# Designing a nanobody against a DUF6036 domain-containing protein

The target, a DUF6036 domain-containing protein from Paenibacillaceae: MNEDDVYDSRESILNLFDEVDRDLNGQLPIEVYVVGYSAIVLARKNNRGSNDVNIIPSRFSRVFARHGLEIFDEHYFYLPAGYKSRAHEAERTYRSLIVKYADPHDIWFTKLGAFRTKDQTDMVEMIREGIVDPRKLDDLFEQWNEQWFNGSDELVQNYAEVRKNAASNDHP

The starting nanobody, numbered sequentially along its chain: QVQLQESGGGLVQAGGSLRLSCAVSGITTTFYLMYWYRQAPGKQRELVAIIFRRGGTNYADSAKGRFTISRDNTKNTVYLQMDNLKPEDTAVYYCNALRDLDDYWGQGTQVTVSS

Modelled complex:
């Protein structure tokens, strides 16, 4: 395996934003927040690629959809309050775009909300691989339990389940 | 040695109250997520309540309004106050401590609620 294969997914995302930036053609700056698993790829926390690039832009542009970017409304996503201040800048500078990506801990909590089988697998892997700090997850869960979970039994049970699964090695 | 020891279970009439205690040694409860779970015969173990490291709490729907989890830091003990008990609350109740990859369980205490 050559070095280009290791970087293809991250570089593919950055190159996609080069293409988007060119099509914006020097328009006023648009700030985009990469969310979903692509944020983990940009953080260089995992070499596993992503088929989707999901964004929350500061304003709409038809250019995003033409390049296959999926636009999310932050009000319908389980994205914790304050995620913008925790976001990280992408390594590459653009002319019209300011590309940031959500912190892995914020992405982890979006998966807690969705909680499909793939999300549960991703959440355990993120803990075991050190992509997220379980002590920081516990603190954020307590904080957000009072602020936006509204005491949801399902979310508390899902949190406990994932944390216990991450604490256990592969069962027998 | 980490040890979690539950006590306070027993037989109570429906509508009554019990307070369960989890005495903890070998770890400090304020550094851990502390849980109460229960398991009725033939059923899967289910979450009842959690107390977070800084004292926030959350409850399963079956427990809300009737049960209260609390902690006494001077005794390193976690409590479950159970009010307005119902026959369906009959189960073995377990204390559990979680931090990082540490997952410690007590032996359990039986609660039996008669109609």
């Amino acid at each position: 395996m050559n070095e280009d294969d290791v970087y293809d997914s991250r570089e593919s995302i950055l190159n996609l934003f080069d293409e988007v930036d060119r099509d914006l053609n020097g328009q006023l700056p648009i700030e985009v927040y990469v969310v979903g698993y692509s944020a983990i790829v940009l953080a260089r926390k995992n070499n596993r690629g992503s088929n989707d690039v999901n964004i929350i832009p500061s304003r709409f542009s038809r250019v995003f959809a033409r390049h296959g970017l999926e636009i999310f409304d932050e009000h319908y996503f389980y994205l914790p309050a304050g995620y913008k201040s925790r976001a990280h800048e992408a390594e590459r500078t653009y002319r019209s775009l300011i590309v940031k990506y959500a912190d892995p801990h914020d992405i982890w909590f979006t998966k807690l909300g969705a909680f499909r089988t793939k999300d549960q697998t991703d959440m355990v892997e993120m803990i075991r691989e050190g992509i997220v700090d379980p002590r920081k997850l516990d603190d954020l869960f307590e904080q957000w339990n009072e602020q936006w979970f509204n005491g949801s039994d399902e979310l508390v049970q899902n949190y406990a389940e994932v944390r216990k699964n991450a604490a256990s090695n592969d069962h027998p | 040695q980490v040890q979690l020891q539950e006590s306070g279970g027993g037989l109570v009439q429906a509508g009554g109250s019990l307070r369960l205690s989890c005495a903890v040694s070998g770890i400090t409860t304020t550094f851990y997520l502390m849980y109460w779970y229960r398991q009725a015969p033939g059923k899967q173990r289910e979450l009842v309540a959690i107390i977070f490291r800084r004292g926030g709490t959350n409850y399963a729907d079956s427990a809300k309004g009737r049960f209260t989890i609390s902690r006494d830091n001077t005794k390193n003990t976690v409590y479950l106050q159970m009010d307005n008990l119902k026959p369906e609350d009959t189960a073995v109740y377990y204390c559990n401590a979680l931090r990082d990859l540490d997952d410690y369980w007590g032996q359990g205490t039986q609660v039996t609620v008669s109609s």

All structures and changes in binding described here were computed, not measured.

## Step 1: D100I

Making D100I in the binder's CDR3 was predicted to be strongly deleterious. Asp100 had formed a salt bridge with target Arg135 and a backbone hydrogen bond to Arg163, while lying near the like-charged Asp133. The variant could not be placed reliably on the target. Isoleucine cannot pair with arginine, so the lost salt bridge was a plausible cause.

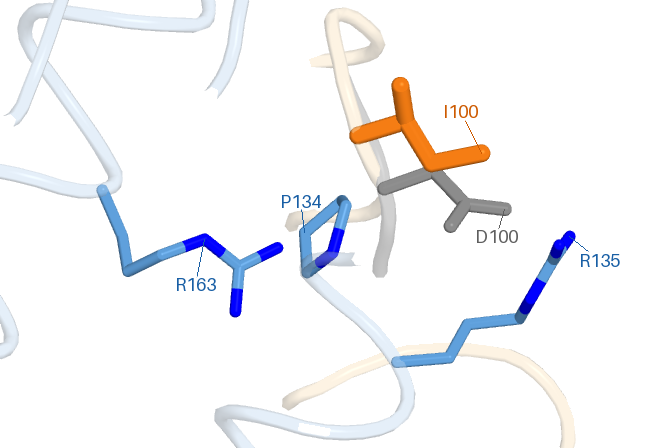
D100I beside target Pro134, Arg135 and Arg163, with the old side chain gray, the new one orange and the target blue. In every panel, a dashed line is a polar contact in that particular model; the text goes by what most predictions agree on, which may be fewer bonds.

## Step 2: F52D, Y59F, N96S

Together, F52D, Y59F and N96S were predicted to be neutral. In CDR2, Phe52 had rested against target Phe141 and Glu142, whereas Asp52 only grazed Asn145 and Val156. Position 59 contributed little either way, and Ser96 preserved the hydrogen bond from Asn96 to target Lys164. The pose shifted, bringing binder Tyr32 onto target Asp138, Phe141 and Glu142, which may have compensated for the missing ring.

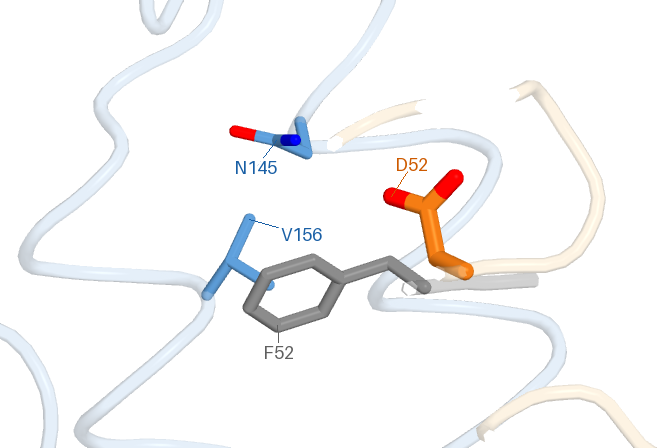
F52D near target Asn145 and Val156, with the old binder overlaid on the new pose.

## Step 3: N58L, L98D, L101W

The combination N58L, L98D and L101W ranked far worse and gave no dependable binding pose. Binder Asn58 had hydrogen-bonded to target Asn145, while Leu98 and Leu101 had lain against Arg163 and Ala167, respectively. Lost hydrogen bonding, a newly introduced charge or a bulky ring could each have been responsible.

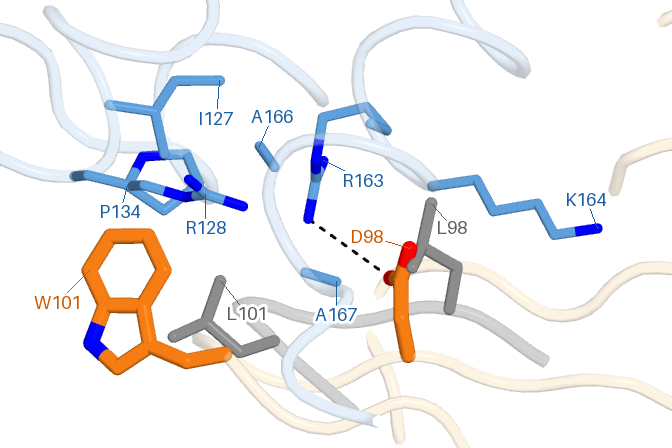
L101W and L98D near target residues including Arg163, Lys164 and Ala167.

## Step 4: F52L

On its own, F52L was predicted to be beneficial, and it became the baseline. Leu52 kept the contact with target Phe141 and traded Glu142 for Val156, a good hydrophobic match. The pose shifted: binder Leu33 left target Asp138, and Tyr32 settled against Asp138 and Phe141 and hydrogen-bonded to Glu142. Aspartate at 52 had accompanied a similar move without a gain, suggesting that a smaller but still hydrophobic side chain mattered.

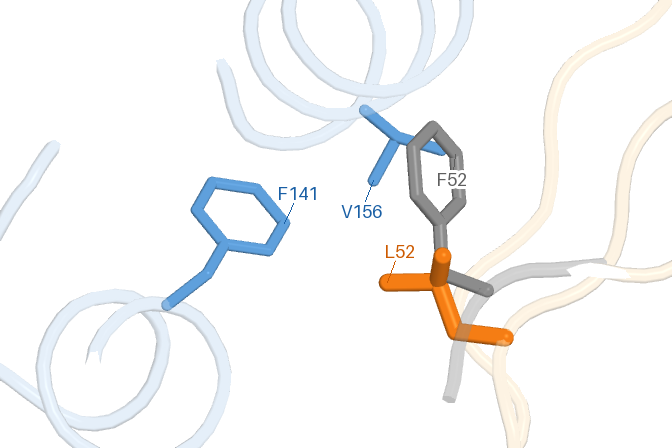
F52L with target Phe141 and Val156, the old binder overlaid on the new pose.

## Step 5: L33M

The CDR1 replacement L33M ranked worse than the baseline. Methionine touched the same target residues as leucine: Tyr159, Ala160 and Arg163. However, binder Tyr32 lost its hydrogen bond to target Glu142, and binder Tyr35 lost its bond to the Ala160 backbone. The different shape may have unsettled these neighbors.

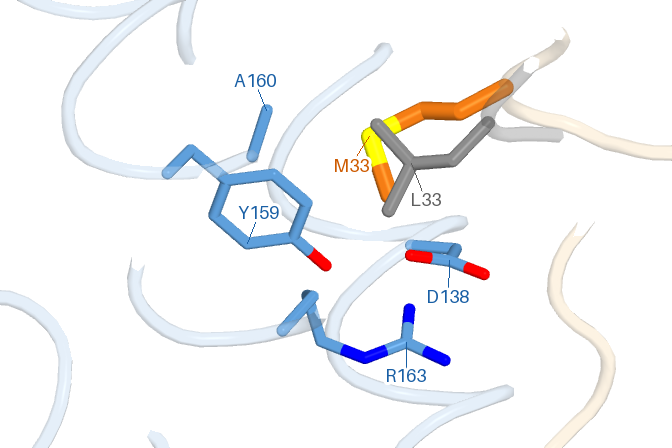
L33M among target Asp138, Tyr159, Ala160 and Arg163.

## Step 6: Y32L, L33W, T57N

A strongly deleterious effect was predicted for Y32L, L33W and T57N. Neither Leu32 nor Asn57 held a lasting contact. Trp33 took over much of the former site of Tyr32, including the hydrogen bond to target Glu142, but left Ala160 and Arg163. Binder Leu52 also parted from target Phe141, so the new ring seemed a poor substitute for the original arrangement.

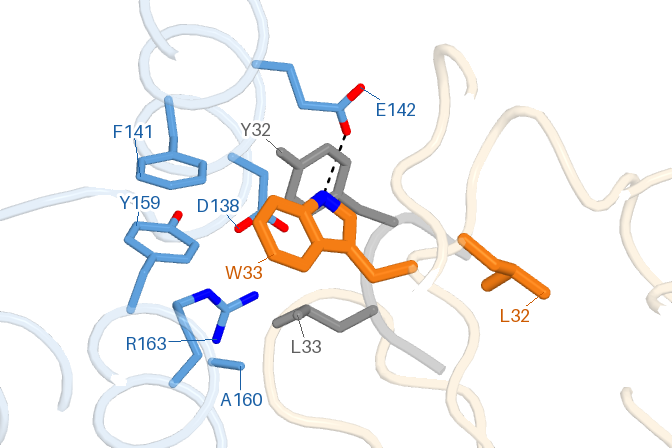
L33W and Y32L near target residues including Phe141, Glu142 and Tyr159.

## Step 7: D103V

D103V, in CDR3, was predicted to be deleterious. Asp103 had formed a salt bridge with target Lys164 and touched Ser168, while valine met only Ala167. Binder Tyr37 switched from packing against Lys164 to hydrogen-bonding with it, which apparently did not make up for the aspartate.

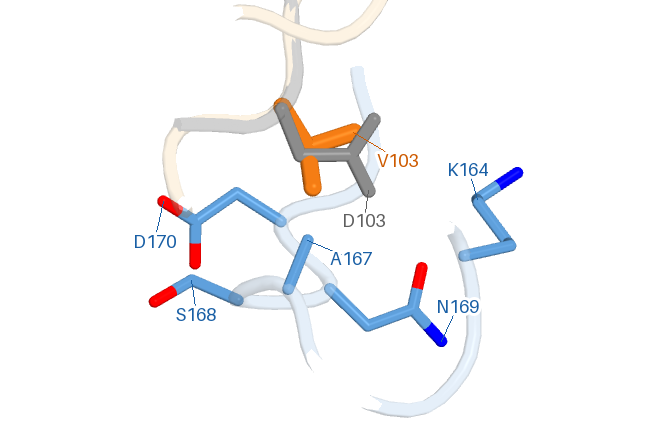
D103V near target Lys164, Ala167 and Ser168.

## Step 8: Y32D, L98V, L101I

With Y32D, L98V and L101I, the design ranked worse. Asp32 formed salt bridges with target Arg135 and Arg163, but sat close to the like-charged Asp138 and gave up the tyrosine's broad contact. Val98 exchanged target Arg163 for Ala167, and Ile101 retained the backbone pairing with Ser168. New salt bridges thus did not guarantee a predicted gain.

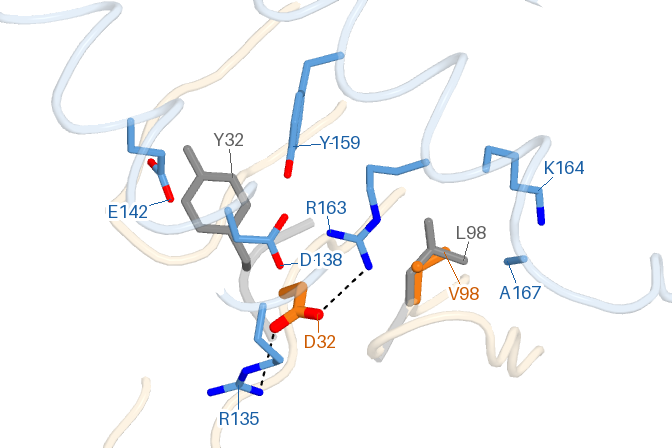
Y32D and L98V with target residues including Arg135, Asp138, Arg163 and Lys164.

## Step 9: Y32G, L33F, G56N

The prediction for Y32G, L33F and G56N was deleterious. Gly32 made no stable contact, and Phe33 moved toward the vacated target Asp138 and Phe141, leaving Ala160 and Arg163. Asn56 added a hydrogen bond to target Glu146. As in step 6, binder Tyr35 lost its bond to the target's Ala160 backbone and binder Leu52 left Phe141, possibly outweighing that addition.

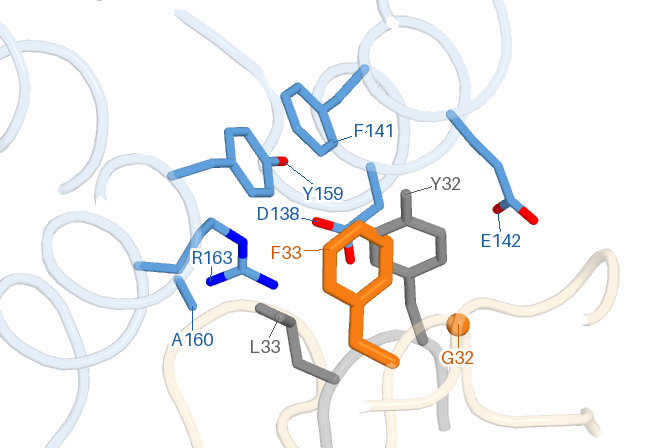
L33F and Y32G near target residues including Asp138, Phe141 and Tyr159.

## Step 10: Y32N

Y32N ranked about level with the baseline, which was retained. Asn32 hydrogen-bonded to target Asp138 in place of the tyrosine's wider contacts, while binder Leu52 gained contact with target Glu142 and binder Asn58 with Val156. The ring was therefore dispensable in this setting, perhaps because these contacts compensated.

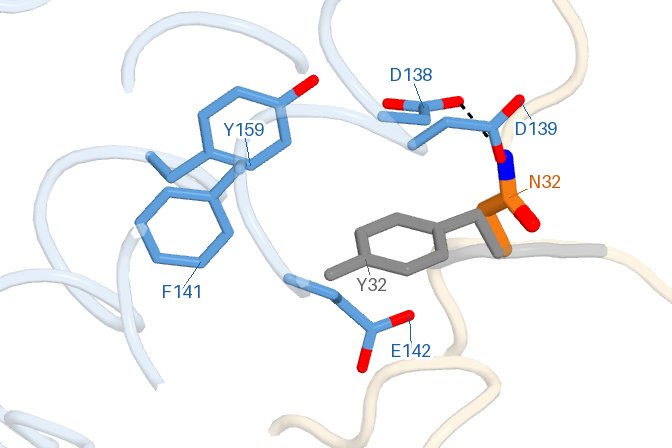
Y32N beside target Asp138, Phe141, Glu142 and Tyr159.

## Step 11: R54K, T57S, N96L

R54K, T57S and N96L had a neutral predicted effect. Lys54 still touched target Glu142 but lacked the arginine's salt bridges to Glu142 and Glu146, and position 57 remained peripheral. Leu96 leaned against target Lys164 instead of hydrogen-bonding to it, and binder Trp105 joined that packing. The salt bridge from binder Asp103 also disappeared, so its loss alone may not explain step 7.

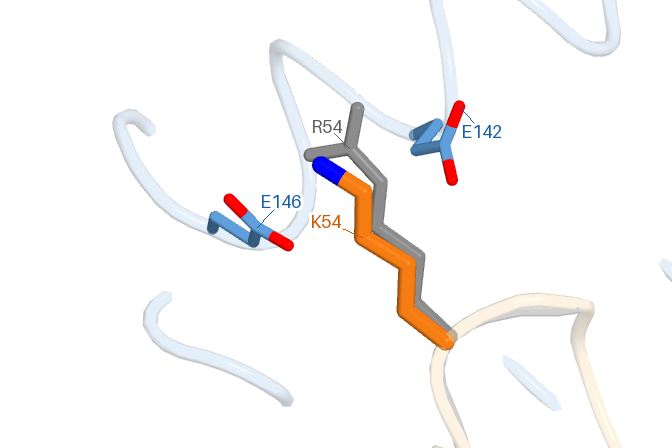
R54K with target Glu142 and Glu146.

## Step 12: R53I, N58S, D102S

R53I, N58S and D102S ranked better, and all were carried into the new baseline. Position 53 made no lasting contact before or after. Ser58 exchanged the asparagine's hydrogen bond to the target's Asp153 backbone for one to Gln157, and also touched Val156. Ser102 hydrogen-bonded to target His171, where aspartate had found no steady partner. Small hydroxyl groups may have suited these polar partners, although no replacement could be credited individually.

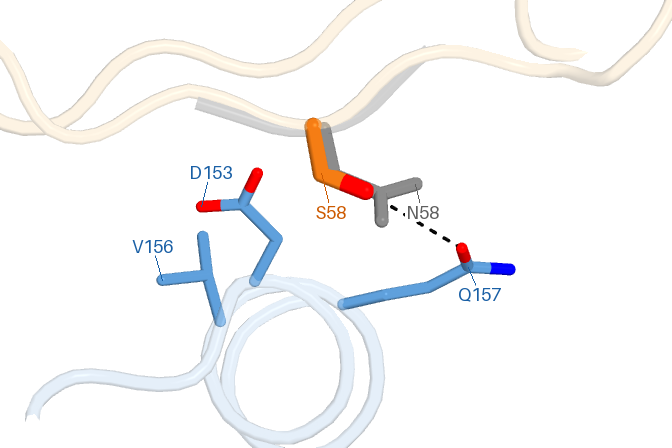
N58S near target Asp153, Val156 and Gln157.

## Step 13: Y32S

On this baseline, Y32S was predicted to be deleterious. Tyr32 had touched target Asp138, Glu142 and Tyr159, hydrogen-bonding to Glu142, whereas serine touched and hydrogen-bonded to Asp138 alone. Asparagine had made the same contacts at no predicted cost on the earlier baseline, so the contacts did not explain the difference.

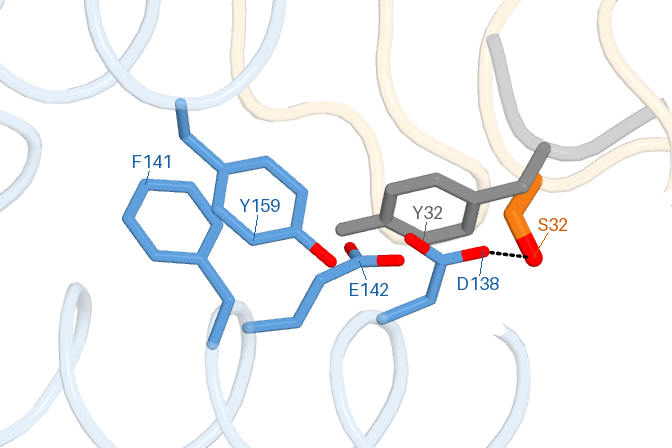
Y32S beside target Asp138, Phe141, Glu142 and Tyr159.

## Step 14: L33V, N96G, L101N

Combining L33V, N96G and L101N made the design rank far worse. Val33 lost target Arg163 and scarcely reached Ala160, and Gly96 could not maintain the hydrogen bond to Lys164. Asn101 added a hydrogen bond to the target's Ala166 backbone, but binder Tyr32 and Tyr35 lost theirs. Shortening the side chains at 33 and 96 may have loosened the center of the interface.

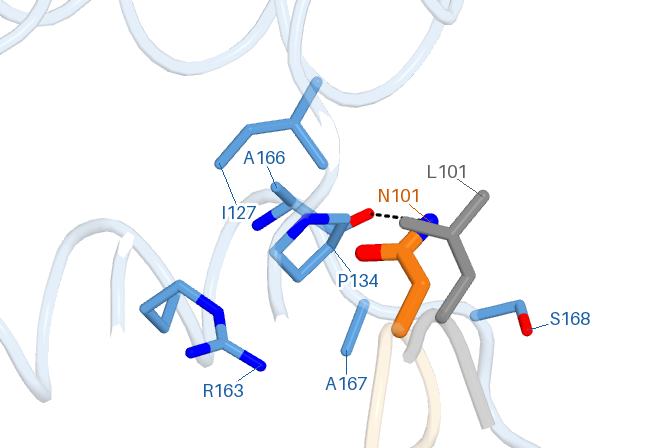
L101N near target residues including Ala166, Ala167 and Ser168.

## Step 15: T29E, R54S, L98V

The set T29E, R54S and L98V was predicted to be neutral and was not kept. Glu29 reached target Arg135 with a salt bridge, where threonine had made no stable contact. Ser54 replaced the salt bridge to target Glu142 with a hydrogen bond, and Val98 added Ala167 to its contacts with Arg163 and Lys164. Gains and losses may have canceled.

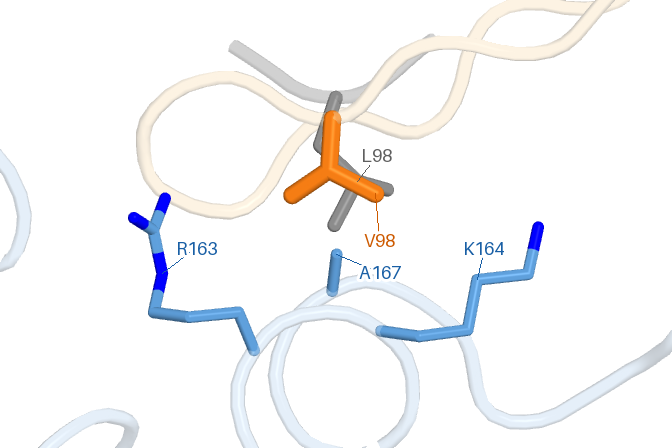
L98V with target Arg163, Lys164 and Ala167.

## Step 16: L33F, L101R, Y104L

L33F, L101R and Y104L were predicted to be strongly deleterious. Phe33 added target Tyr159 to the leucine's contacts, and Arg101 kept the backbone pairing with Ser168 while hydrogen-bonding to the Arg128 backbone. Leu104 lost only a faint contact with target His171, and binder Leu52 left Glu142. These modest changes did not account for so large a penalty.

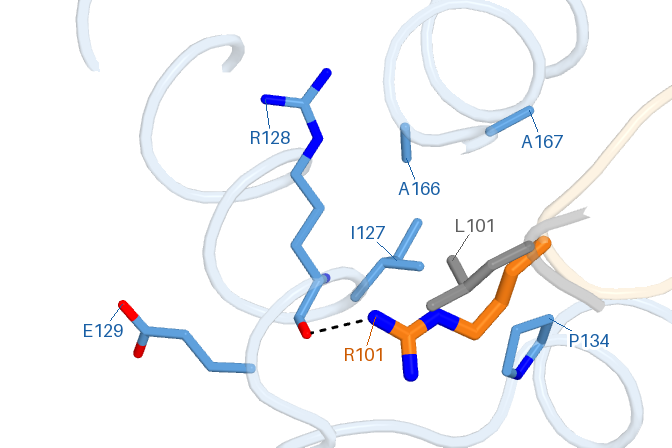
L101R near target residues including Arg128, Ala166 and Ala167.

## What the target wants from a binder

The best design, from step 12, carried F52L, R53I, N58S and D102S: QVQLQESGGGLVQAGGSLRLSCAVSGITTTFYLMYWYRQAPGKQRELVAIILIRGGTSYADSAKGRFTISRDNTKNTVYLQMDNLKPEDTAVYYCNALRDLSDYWGQGTQVTVSS

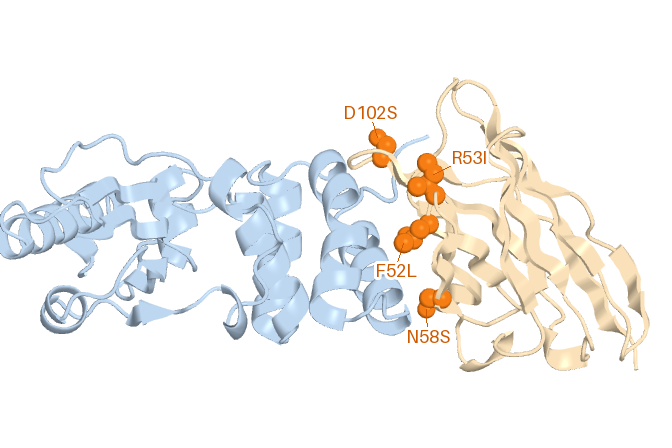
The final complex, with the target pale blue, the binder pale orange and side chains that differ from the start as orange spheres.

It ranked far better than the starting nanobody, with moderate confidence in its modelled interface.

The predictions favored leucine at binder position 52, against target Phe141 and Val156, and at 33, against Ala160 and Arg163. Nearby, binder Tyr35 hydrogen-bonded to the target's Ala160 backbone and Tyr32 to Glu142, although asparagine at 32 was tolerated on an earlier baseline. In CDR3 they favored aspartates at 100 and 103, facing target Arg135 and Lys164. Serines at 58 and 102, bonding to target Gln157 and His171, were favored as part of a set with Ile53. Binder positions 54, 57, 96 and 98 accepted some replacements in neutral combinations.

The predictions argued against hydrophobic replacements for Asp100 or Asp103, and against serine at 32. Every design that altered Leu33 or Leu101 also ranked worse, though among those replacements only L33M was tested alone. Added polar contacts often failed to help, and keeping the existing fit against the target's helices appeared to matter more.